Engineer: How does a nanobody grip a surface where exposed hydrophobic side chains lie among charged ones? Covering the first kind can pay, but stripping water from the second has a cost. Our target is a DUF192 domain-containing protein from Marinobacter.

The target sequence is: MSSPVHHPRIIVASLLLTLAGCVHSNELSFESETACLMNDVQSIAIDIEVARSSEQRQQGLMGRTTLGKTDGMLFVYKDKRPPSHTFWMRNTLIPLDIAFIDSSGTIRAINTMEPCSNDVLRCPTYPAGASFTLALEMNKGYFAQNGFAVGHRFALNDICQ

The starting nanobody is: QVQLVESGGGLVQPGGSLRLSCAASGFNFRKYAIGWFRQDPGKEREFVAALHWLLGWEAYADSVKGRFTISRDNAKNTLYLQMNNPKPEDTAVYYCARHRTWLLSTAAEKYAYWGQGTQVTVSS

Predicted starting complex, target first:
Amino acid sequence: MSSPVHHPRIIVASLLLTLAGCVHSNELSFESETACLMNDVQSIAIDIEVARSSEQRQQGLMGRTTLGKTDGMLFVYKDKRPPSHTFWMRNTLIPLDIAFIDSSGTIRAINTMEPCSNDVLRCPTYPAGASFTLALEMNKGYFAQNGFAVGHRFALNDICQ
Amino acid sequence: QVQLVESGGGLVQPGGSLRLSCAASGFNFRKYAIGWFRQDPGKEREFVAALHWLLGWEAYADSVKGRFTISRDNAKNTLYLQMNNPKPEDTAVYYCARHRTWLLSTAAEKYAYWGQGTQVTVSS
């Protein structure tokens, strides 16, 4: 759950950087894939990174200053999460919308979340408001601008449209 | 074309081990649940295990949990079922199957593509 992992420090030392594998020690990587968002009239391809481990979910999109127009992050849980499960935006520097998706791929809630830098003592938390097993973060406004709402669907189909 | 080809079946003694393979082609192996089902003559197919690699989801039937392990080899697009400590009741034709969608299910009717099966016989 949501304690932030320490933001990497900038270490600039020529001699120490022969051990430079430690500057950004154990940088998390995320598998990338295409996915689909679907409503009654269209399917739109999106490009997702997948956060499926506890460490990946804690990292999320922290520190990112941009997110591509059709890029997002899919948070994956093994067990159904309750409506009271919260997300937070600590060290998340871009505004996001988040869709909470049930085990059938149906969007059950969409919330807007605002940036919160590390120098703020307390970041707000955002409850899901619905049960879910997946959560999809996109740029703020993405879902509405592209015609996606509660009741529409997410899928990993090979062909999206 | 989606293709699933099982191999590795045969005769095994109780308490031994056997590994089944399922070579998969014609789809993105990472984005679909692929699983193992088994069937006795005259009975419906029974769920054994399934894996969705990209999402990290997996499931096992209670009857095999702790004894069977599902896994994959990314380089070979091959799904495996490691069968340790098999019992006579594990005797069946084993099928590899891909879910019709990106979801993971224990219900055989949710799977759209099936291999031809491989026989496993556990001697008594």

Analyst: Nothing here is measured, so the structures and all effects on binding are a model's predictions. Numbering runs sequentially along each chain, with no antibody scheme. Each candidate is made from, and compared with, the best design so far, called the template.

Engineer: What does K31R/W102F do, in the binder's CDR1 and CDR3?

Analyst: It is expected to reduce affinity sharply. In the template, Lys31 forms a salt bridge with target Glu33 and hydrogen bonds with Thr34 and the backbone of Leu156 and Asn157. Binder Trp102 covers target Gly105, Leu134, Phe154, Ala155 and Leu156. The candidate cannot be placed reliably, so there are no new contacts to interpret, and neither substitution can be singled out.

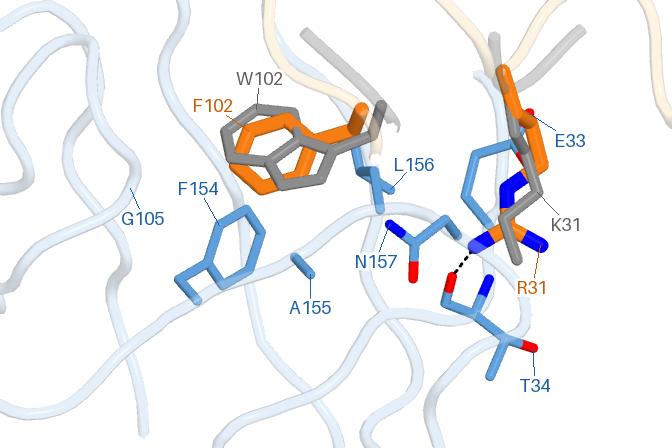
K31R/W102F near target Glu33, Thr34, Phe154 and Leu156, with old side chains gray, new ones orange and target residues blue. The close-ups each come from a single predicted structure, whose polar contacts are dashed; the description keeps to bonds found in a majority of the models.

Engineer: And A107P, in CDR3?

Analyst: This candidate is predicted to bind better and becomes the template. Neither alanine nor proline keeps in touch with the target, so contacts do not explain the gain. Proline restricts the backbone and may help hold the loop in a useful shape.

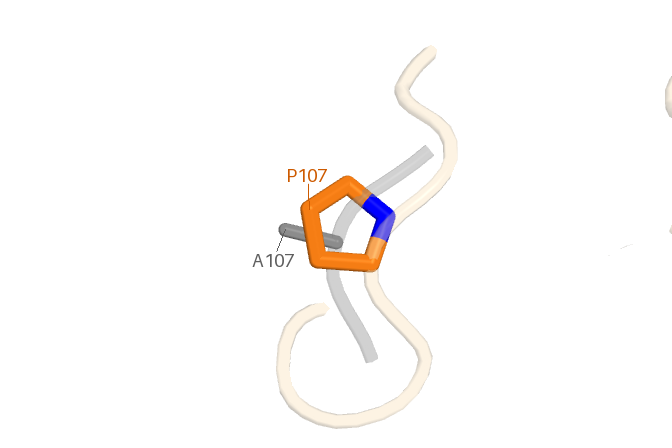
A107P, with no target residue near enough to draw.

Engineer: What about R30N in CDR1?

Analyst: Predicted affinity is essentially unchanged, and the template keeps Arg30. Arginine makes salt bridges with target Glu31 and Glu33, while asparagine only grazes them. Those bridges seem to add little, perhaps because water competes well for the charges.

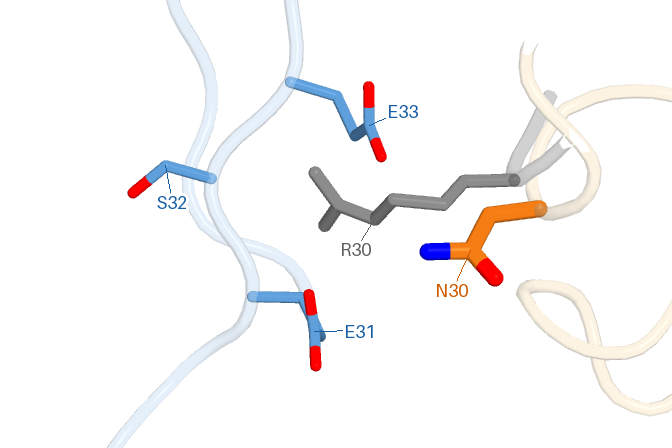
R30N beside target Glu31, Ser32 and Glu33.

Engineer: How does W57I, in CDR2, fare?

Analyst: It is computed to be strongly unfavorable. Binder Trp57 lies against target Val76 and Leu134 and hydrogen bonds to the backbone of Tyr77. With isoleucine, no dependable binding arrangement emerges. Isoleucine lacks both the broad ring and its hydrogen bond donor, suggesting that hydrophobicity alone is insufficient here.

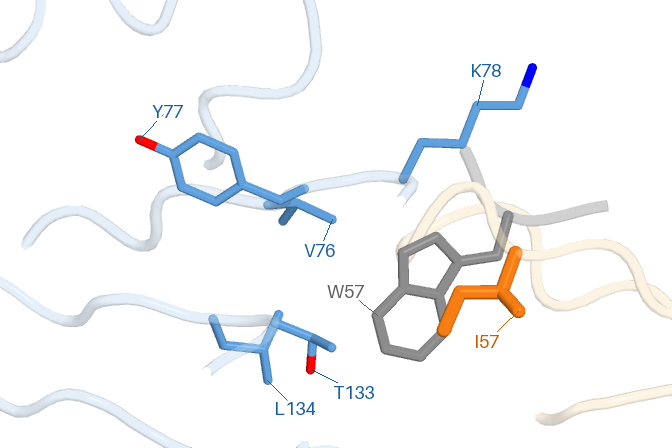
W57I near target Val76, Tyr77 and Leu134.

Engineer: And L54P in the same loop?

Analyst: Binding is predicted to be far worse. Binder Leu54 nestles against target Glu33, Val50 and Leu156, and its backbone hydrogen bonds to target Arg52. The proline candidate's placement is uncertain. Proline has less reach, lacks a backbone NH and constrains the loop, any of which could disturb that fit.

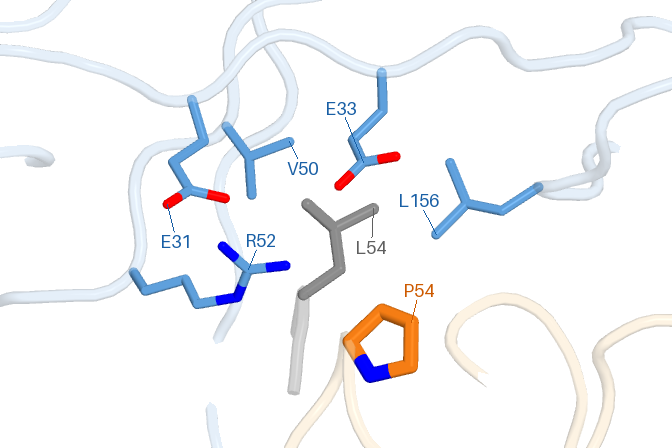
L54P among target Glu33, Val50, Arg52 and Leu156.

Engineer: What happens with Y32V/L54F, spanning CDR1 and CDR2?

Analyst: The pair is expected to reduce affinity. Valine gives up the packing and hydrogen bond that binder Tyr32 makes with target Asp158. Phenylalanine retains target Val50 and the backbone bond to Arg52, but leans on Glu31 and Arg52 instead of Glu33 and Leu156. The binder shifts too, and its Arg30 loses its salt bridges. Either substitution could be responsible.

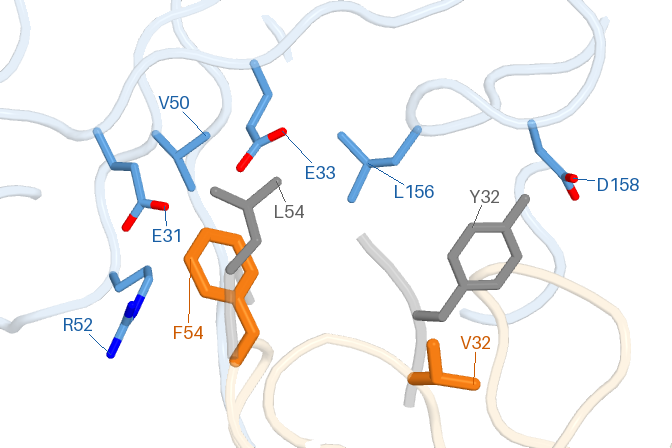
Y32V/L54F with target Glu31, Val50, Arg52 and Asp158.

Engineer: What about N28R/H99N, in CDR1 and CDR3?

Analyst: The pair is expected to enhance affinity, and both substitutions join Pro107 in the template. Where Asn28 only brushes target Glu33 and Asp158, Arg28 rests against Asp158 and forms a salt bridge. Position 99 has no lasting contact either way. Elsewhere, binder Leu54 reaches target Glu31, binder Arg30 loses its bridges, and target Arg52 loses a bond to binder Trp53 while gaining a like-charged neighbor, framework Arg72. The new bridge is a plausible cause, but an indirect effect of Asn99 remains possible.

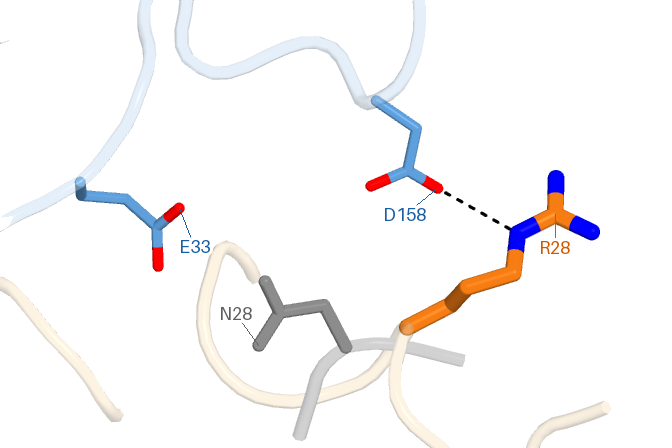
N28R beside target Glu33 and Asp158.

Engineer: How does L55E in CDR2 compare?

Analyst: It is computed to be highly unfavorable. Binder Leu55 sits against target Val76 and Leu156, and with glutamate there is no trustworthy model of the complex. A carboxylate would probably have to shed water there, and those hydrocarbon side chains offer nothing in return.

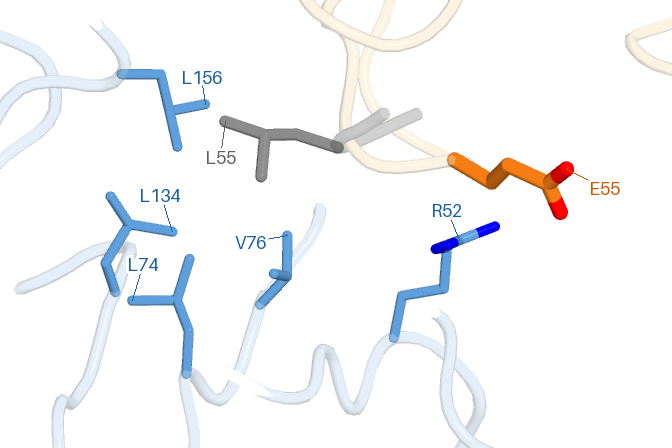
L55E overlaid on the template's pose, near target Val76, Leu134 and Leu156.

Engineer: And A112G, in CDR3?

Analyst: That is computed to be about neutral, so Ala112 stays. Neither residue makes a persistent contact with the target, which fits the methyl group mattering little.

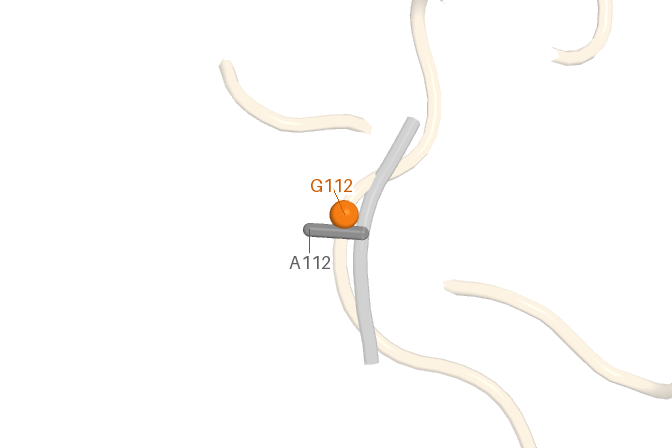
A112G, with no target residue within drawing range.

Engineer: What does L54Q/G56I do in CDR2?

Analyst: This candidate is predicted to bind much worse. The template's Leu54 contacts target Glu31, Glu33, Val50 and Leu156, while its Gly56 has no stable partner. The candidate's binding geometry is unresolved. Glutamine may be too polar for leucine's place, or isoleucine may strain a turn that glycine permits.

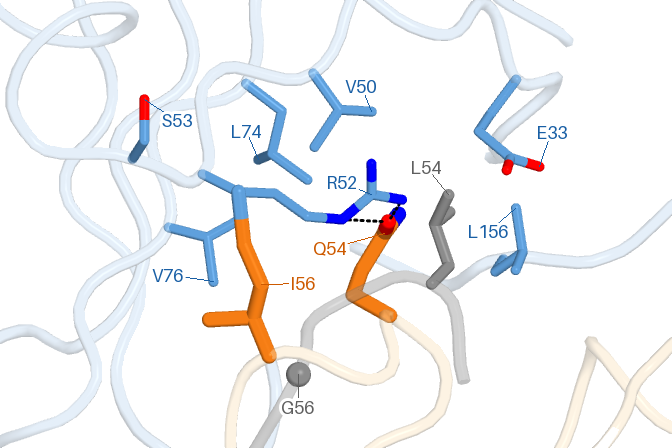
L54Q/G56I near target Val50, Arg52, Val76 and Leu156.

Engineer: What about K31R/W102F again, on the present template?

Analyst: It is expected to reduce affinity. This time there are contacts to read. Arg31 keeps lysine's salt bridge to target Glu33 and adds one to Asp158. Phe102 still touches target Ala155 and Leu156 but misses Gly105, Leu134 and Phe154. The smaller ring looks the likelier cause, though this pair alone cannot establish that.

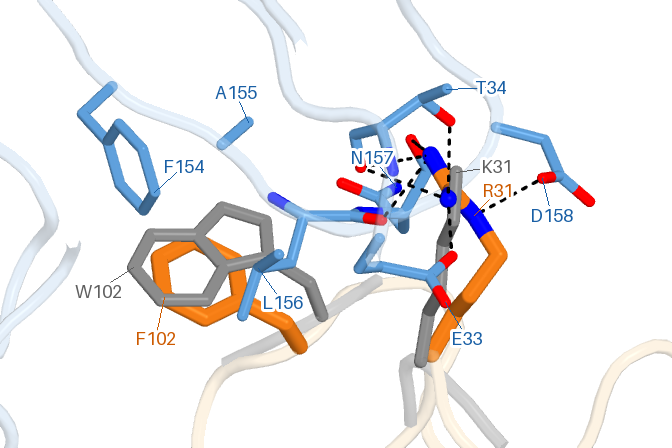
K31R/W102F with target Glu33, Ala155, Leu156 and Asp158.

Engineer: And R28N/W57V, in CDR1 and CDR2?

Analyst: A large drop in affinity is expected. Asn28 trades the salt bridge with target Asp158 for a hydrogen bond to Glu33. Val57 loses tryptophan's hold on target Val76, Leu134 and Tyr77, and merely skims Lys78. Both losses may contribute, and new salt bridges from binder Arg30 and Lys31 apparently do not compensate.

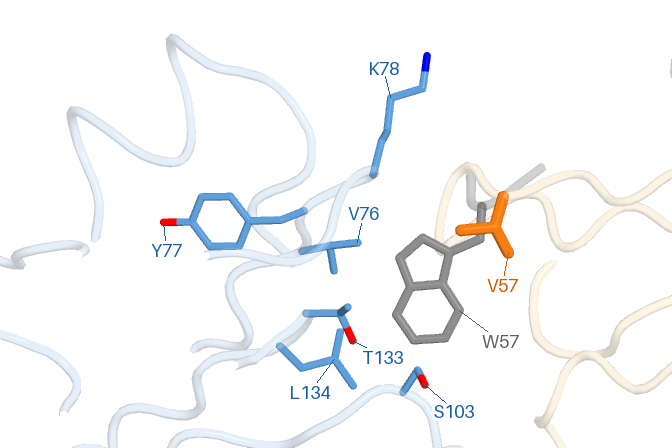
W57V near target Val76, Tyr77, Lys78 and Leu134.

Engineer: How about R28H/W57Y at those same positions?

Analyst: That combination is computed to be unfavorable. His28 hardly reaches target Asp158, and the salt bridge is gone. Tyr57 lies along target Val76, Tyr77 and Lys78 and hydrogen bonds to the backbone of Tyr77 and Thr133, but leaves Leu134. An aromatic donor seems to preserve more of tryptophan's role than valine does, though the changes at position 28 blur that comparison.

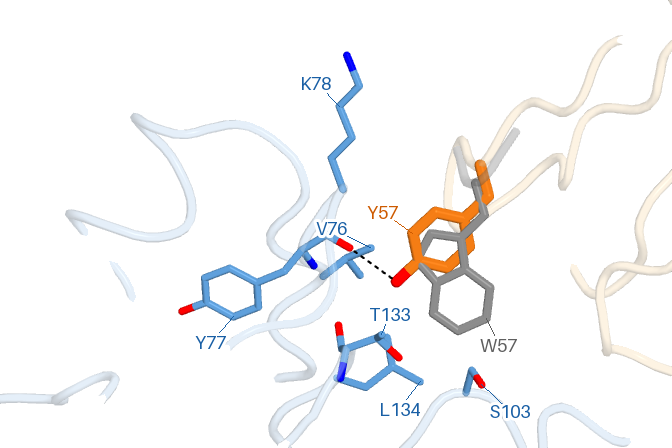
W57Y near target Val76, Tyr77, Thr133 and Leu134.

Engineer: What does K31R do alone, in CDR1?

Analyst: It is predicted to bind about equally well, so Lys31 stays. Arginine preserves the contacts with target Glu33, Thr34 and Leu156, adding a bridge to Asp158 and bonds to the backbone of Leu156 and Asn157 for no net gain. This points to W102F as the liability when the two are paired on this template.

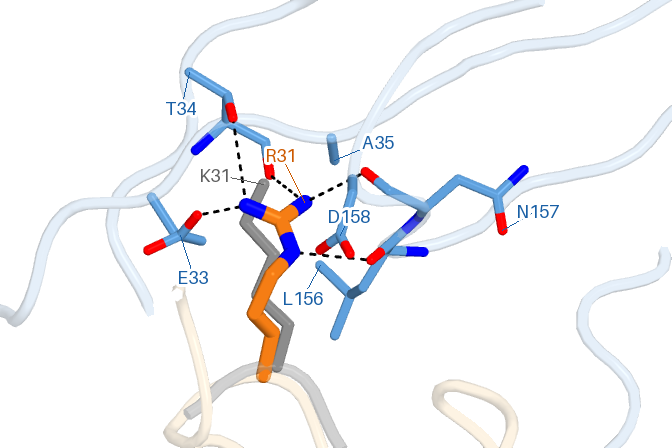
K31R among target Glu33, Thr34, Leu156, Asn157 and Asp158.

Engineer: And L55I/L103F, in CDR2 and CDR3?

Analyst: Together they are computed to be very unfavorable. Ile55 keeps target Val76 but loses Leu156, while Phe103 rests on target Ser104 as leucine does. Binder Trp57 also comes away from target Val76, and binder Trp102 from target Gly105. Looser packing may outweigh the salt bridges gained by binder Arg28 and Arg30, but the two substitutions cannot be separated.

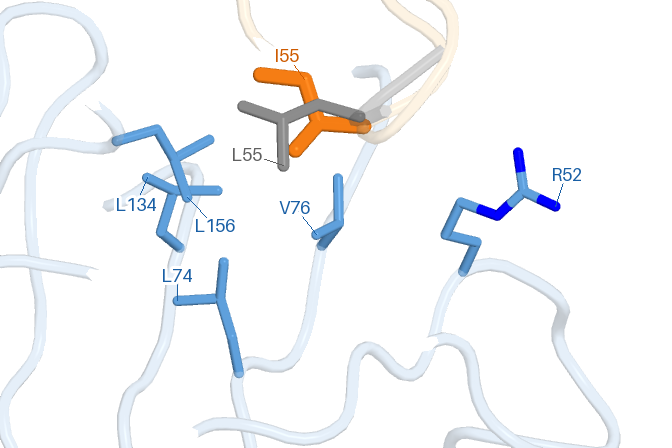
L55I near target Val76, Leu134 and Leu156.

Engineer: What about R28D/L54R, in CDR1 and CDR2?

Analyst: Far worse binding is predicted. No credible bound structure results, so any explanation rests on the template. Aspartate would face target Asp158 with a like charge where arginine forms a bridge. Arg54 would bring a positive charge into leucine's seat on target Val50 and Leu156, near Arg52. Either could be costly.

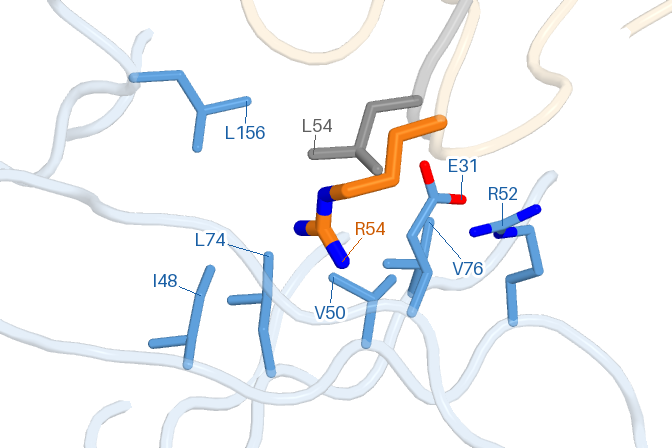
L54R superimposed on the template's pose, with target Glu31, Val50, Arg52 and Leu156.

Engineer: How does L55V fare in CDR2?

Analyst: It is expected to reduce affinity. Valine touches target Val76 and Leu134 but no longer Leu156. Binder Trp57 loses target Val76 and its bond to the Tyr77 backbone, although binder Arg28 and Arg30 gain salt bridges. Valine and isoleucine both branch next to the backbone and both miss Leu156, suggesting that leucine's shape matters and helps seat the nearby tryptophan.

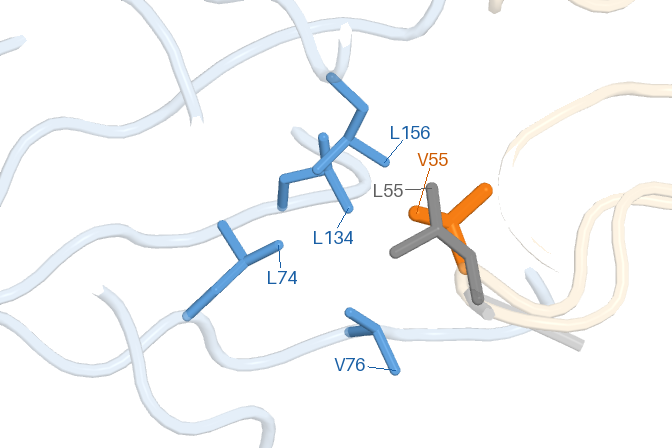
L55V among target Leu74, Val76, Leu134 and Leu156.

Engineer: And L54R/L103P, in CDR2 and CDR3?

Analyst: This candidate is predicted to bind much worse. In the template, Leu54 covers target Val50 and Leu156, and Leu103 touches target Ser104, but the candidate cannot be positioned with any certainty. Arginine may be ill suited to that hydrophobic spot, and proline may distort CDR3. Their shares are unknown.

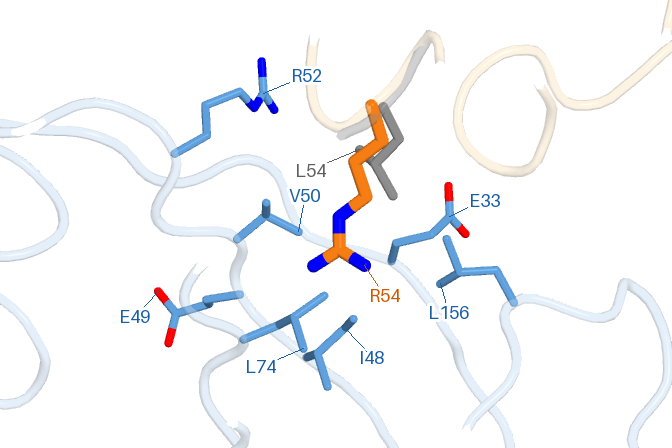
L54R laid onto the template's pose, near target Glu33, Val50, Arg52 and Leu156.

Engineer: Which design comes out best overall?

Analyst: The one carrying N28R/H99N/A107P. It is predicted to bind better than the starting nanobody, and its interface is modelled with confidence.

Its sequence is: QVQLVESGGGLVQPGGSLRLSCAASGFRFRKYAIGWFRQDPGKEREFVAALHWLLGWEAYADSVKGRFTISRDNAKNTLYLQMNNPKPEDTAVYYCARNRTWLLSTPAEKYAYWGQGTQVTVSS

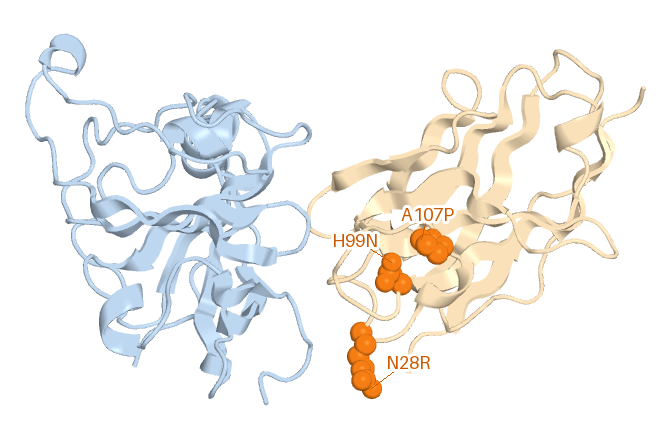
The whole final complex, with the target pale blue, the binder pale orange and the N28R/H99N/A107P side chains as orange spheres.

Engineer: So what does this target want from a binder?

Analyst: The predictions favor a closely fitted hydrophobic center. That means leucine at binder position 54 against target Val50 and Leu156, and leucine at 55 against target Val76 and Leu156. It also means tryptophan at 57, combining packing with a bond to the backbone of target Tyr77, and tryptophan at 102, broad enough to cover target Gly105, Leu134 and Phe154 through Leu156.

At the acidic edge, they favor lysine or arginine at binder position 31 for target Glu33 and Thr34. Binder Arg28 and Tyr32 appear to suit target Asp158, though that evidence comes from paired substitutions. Pro107 is favored without any lasting contact.

They argue against smaller side chains at either tryptophan, charge or branching next to the backbone at 55, and proline at 54, probably along with polar or charged residues there. Extra salt bridges do not rescue the predicted affinity of any candidate that loses central packing.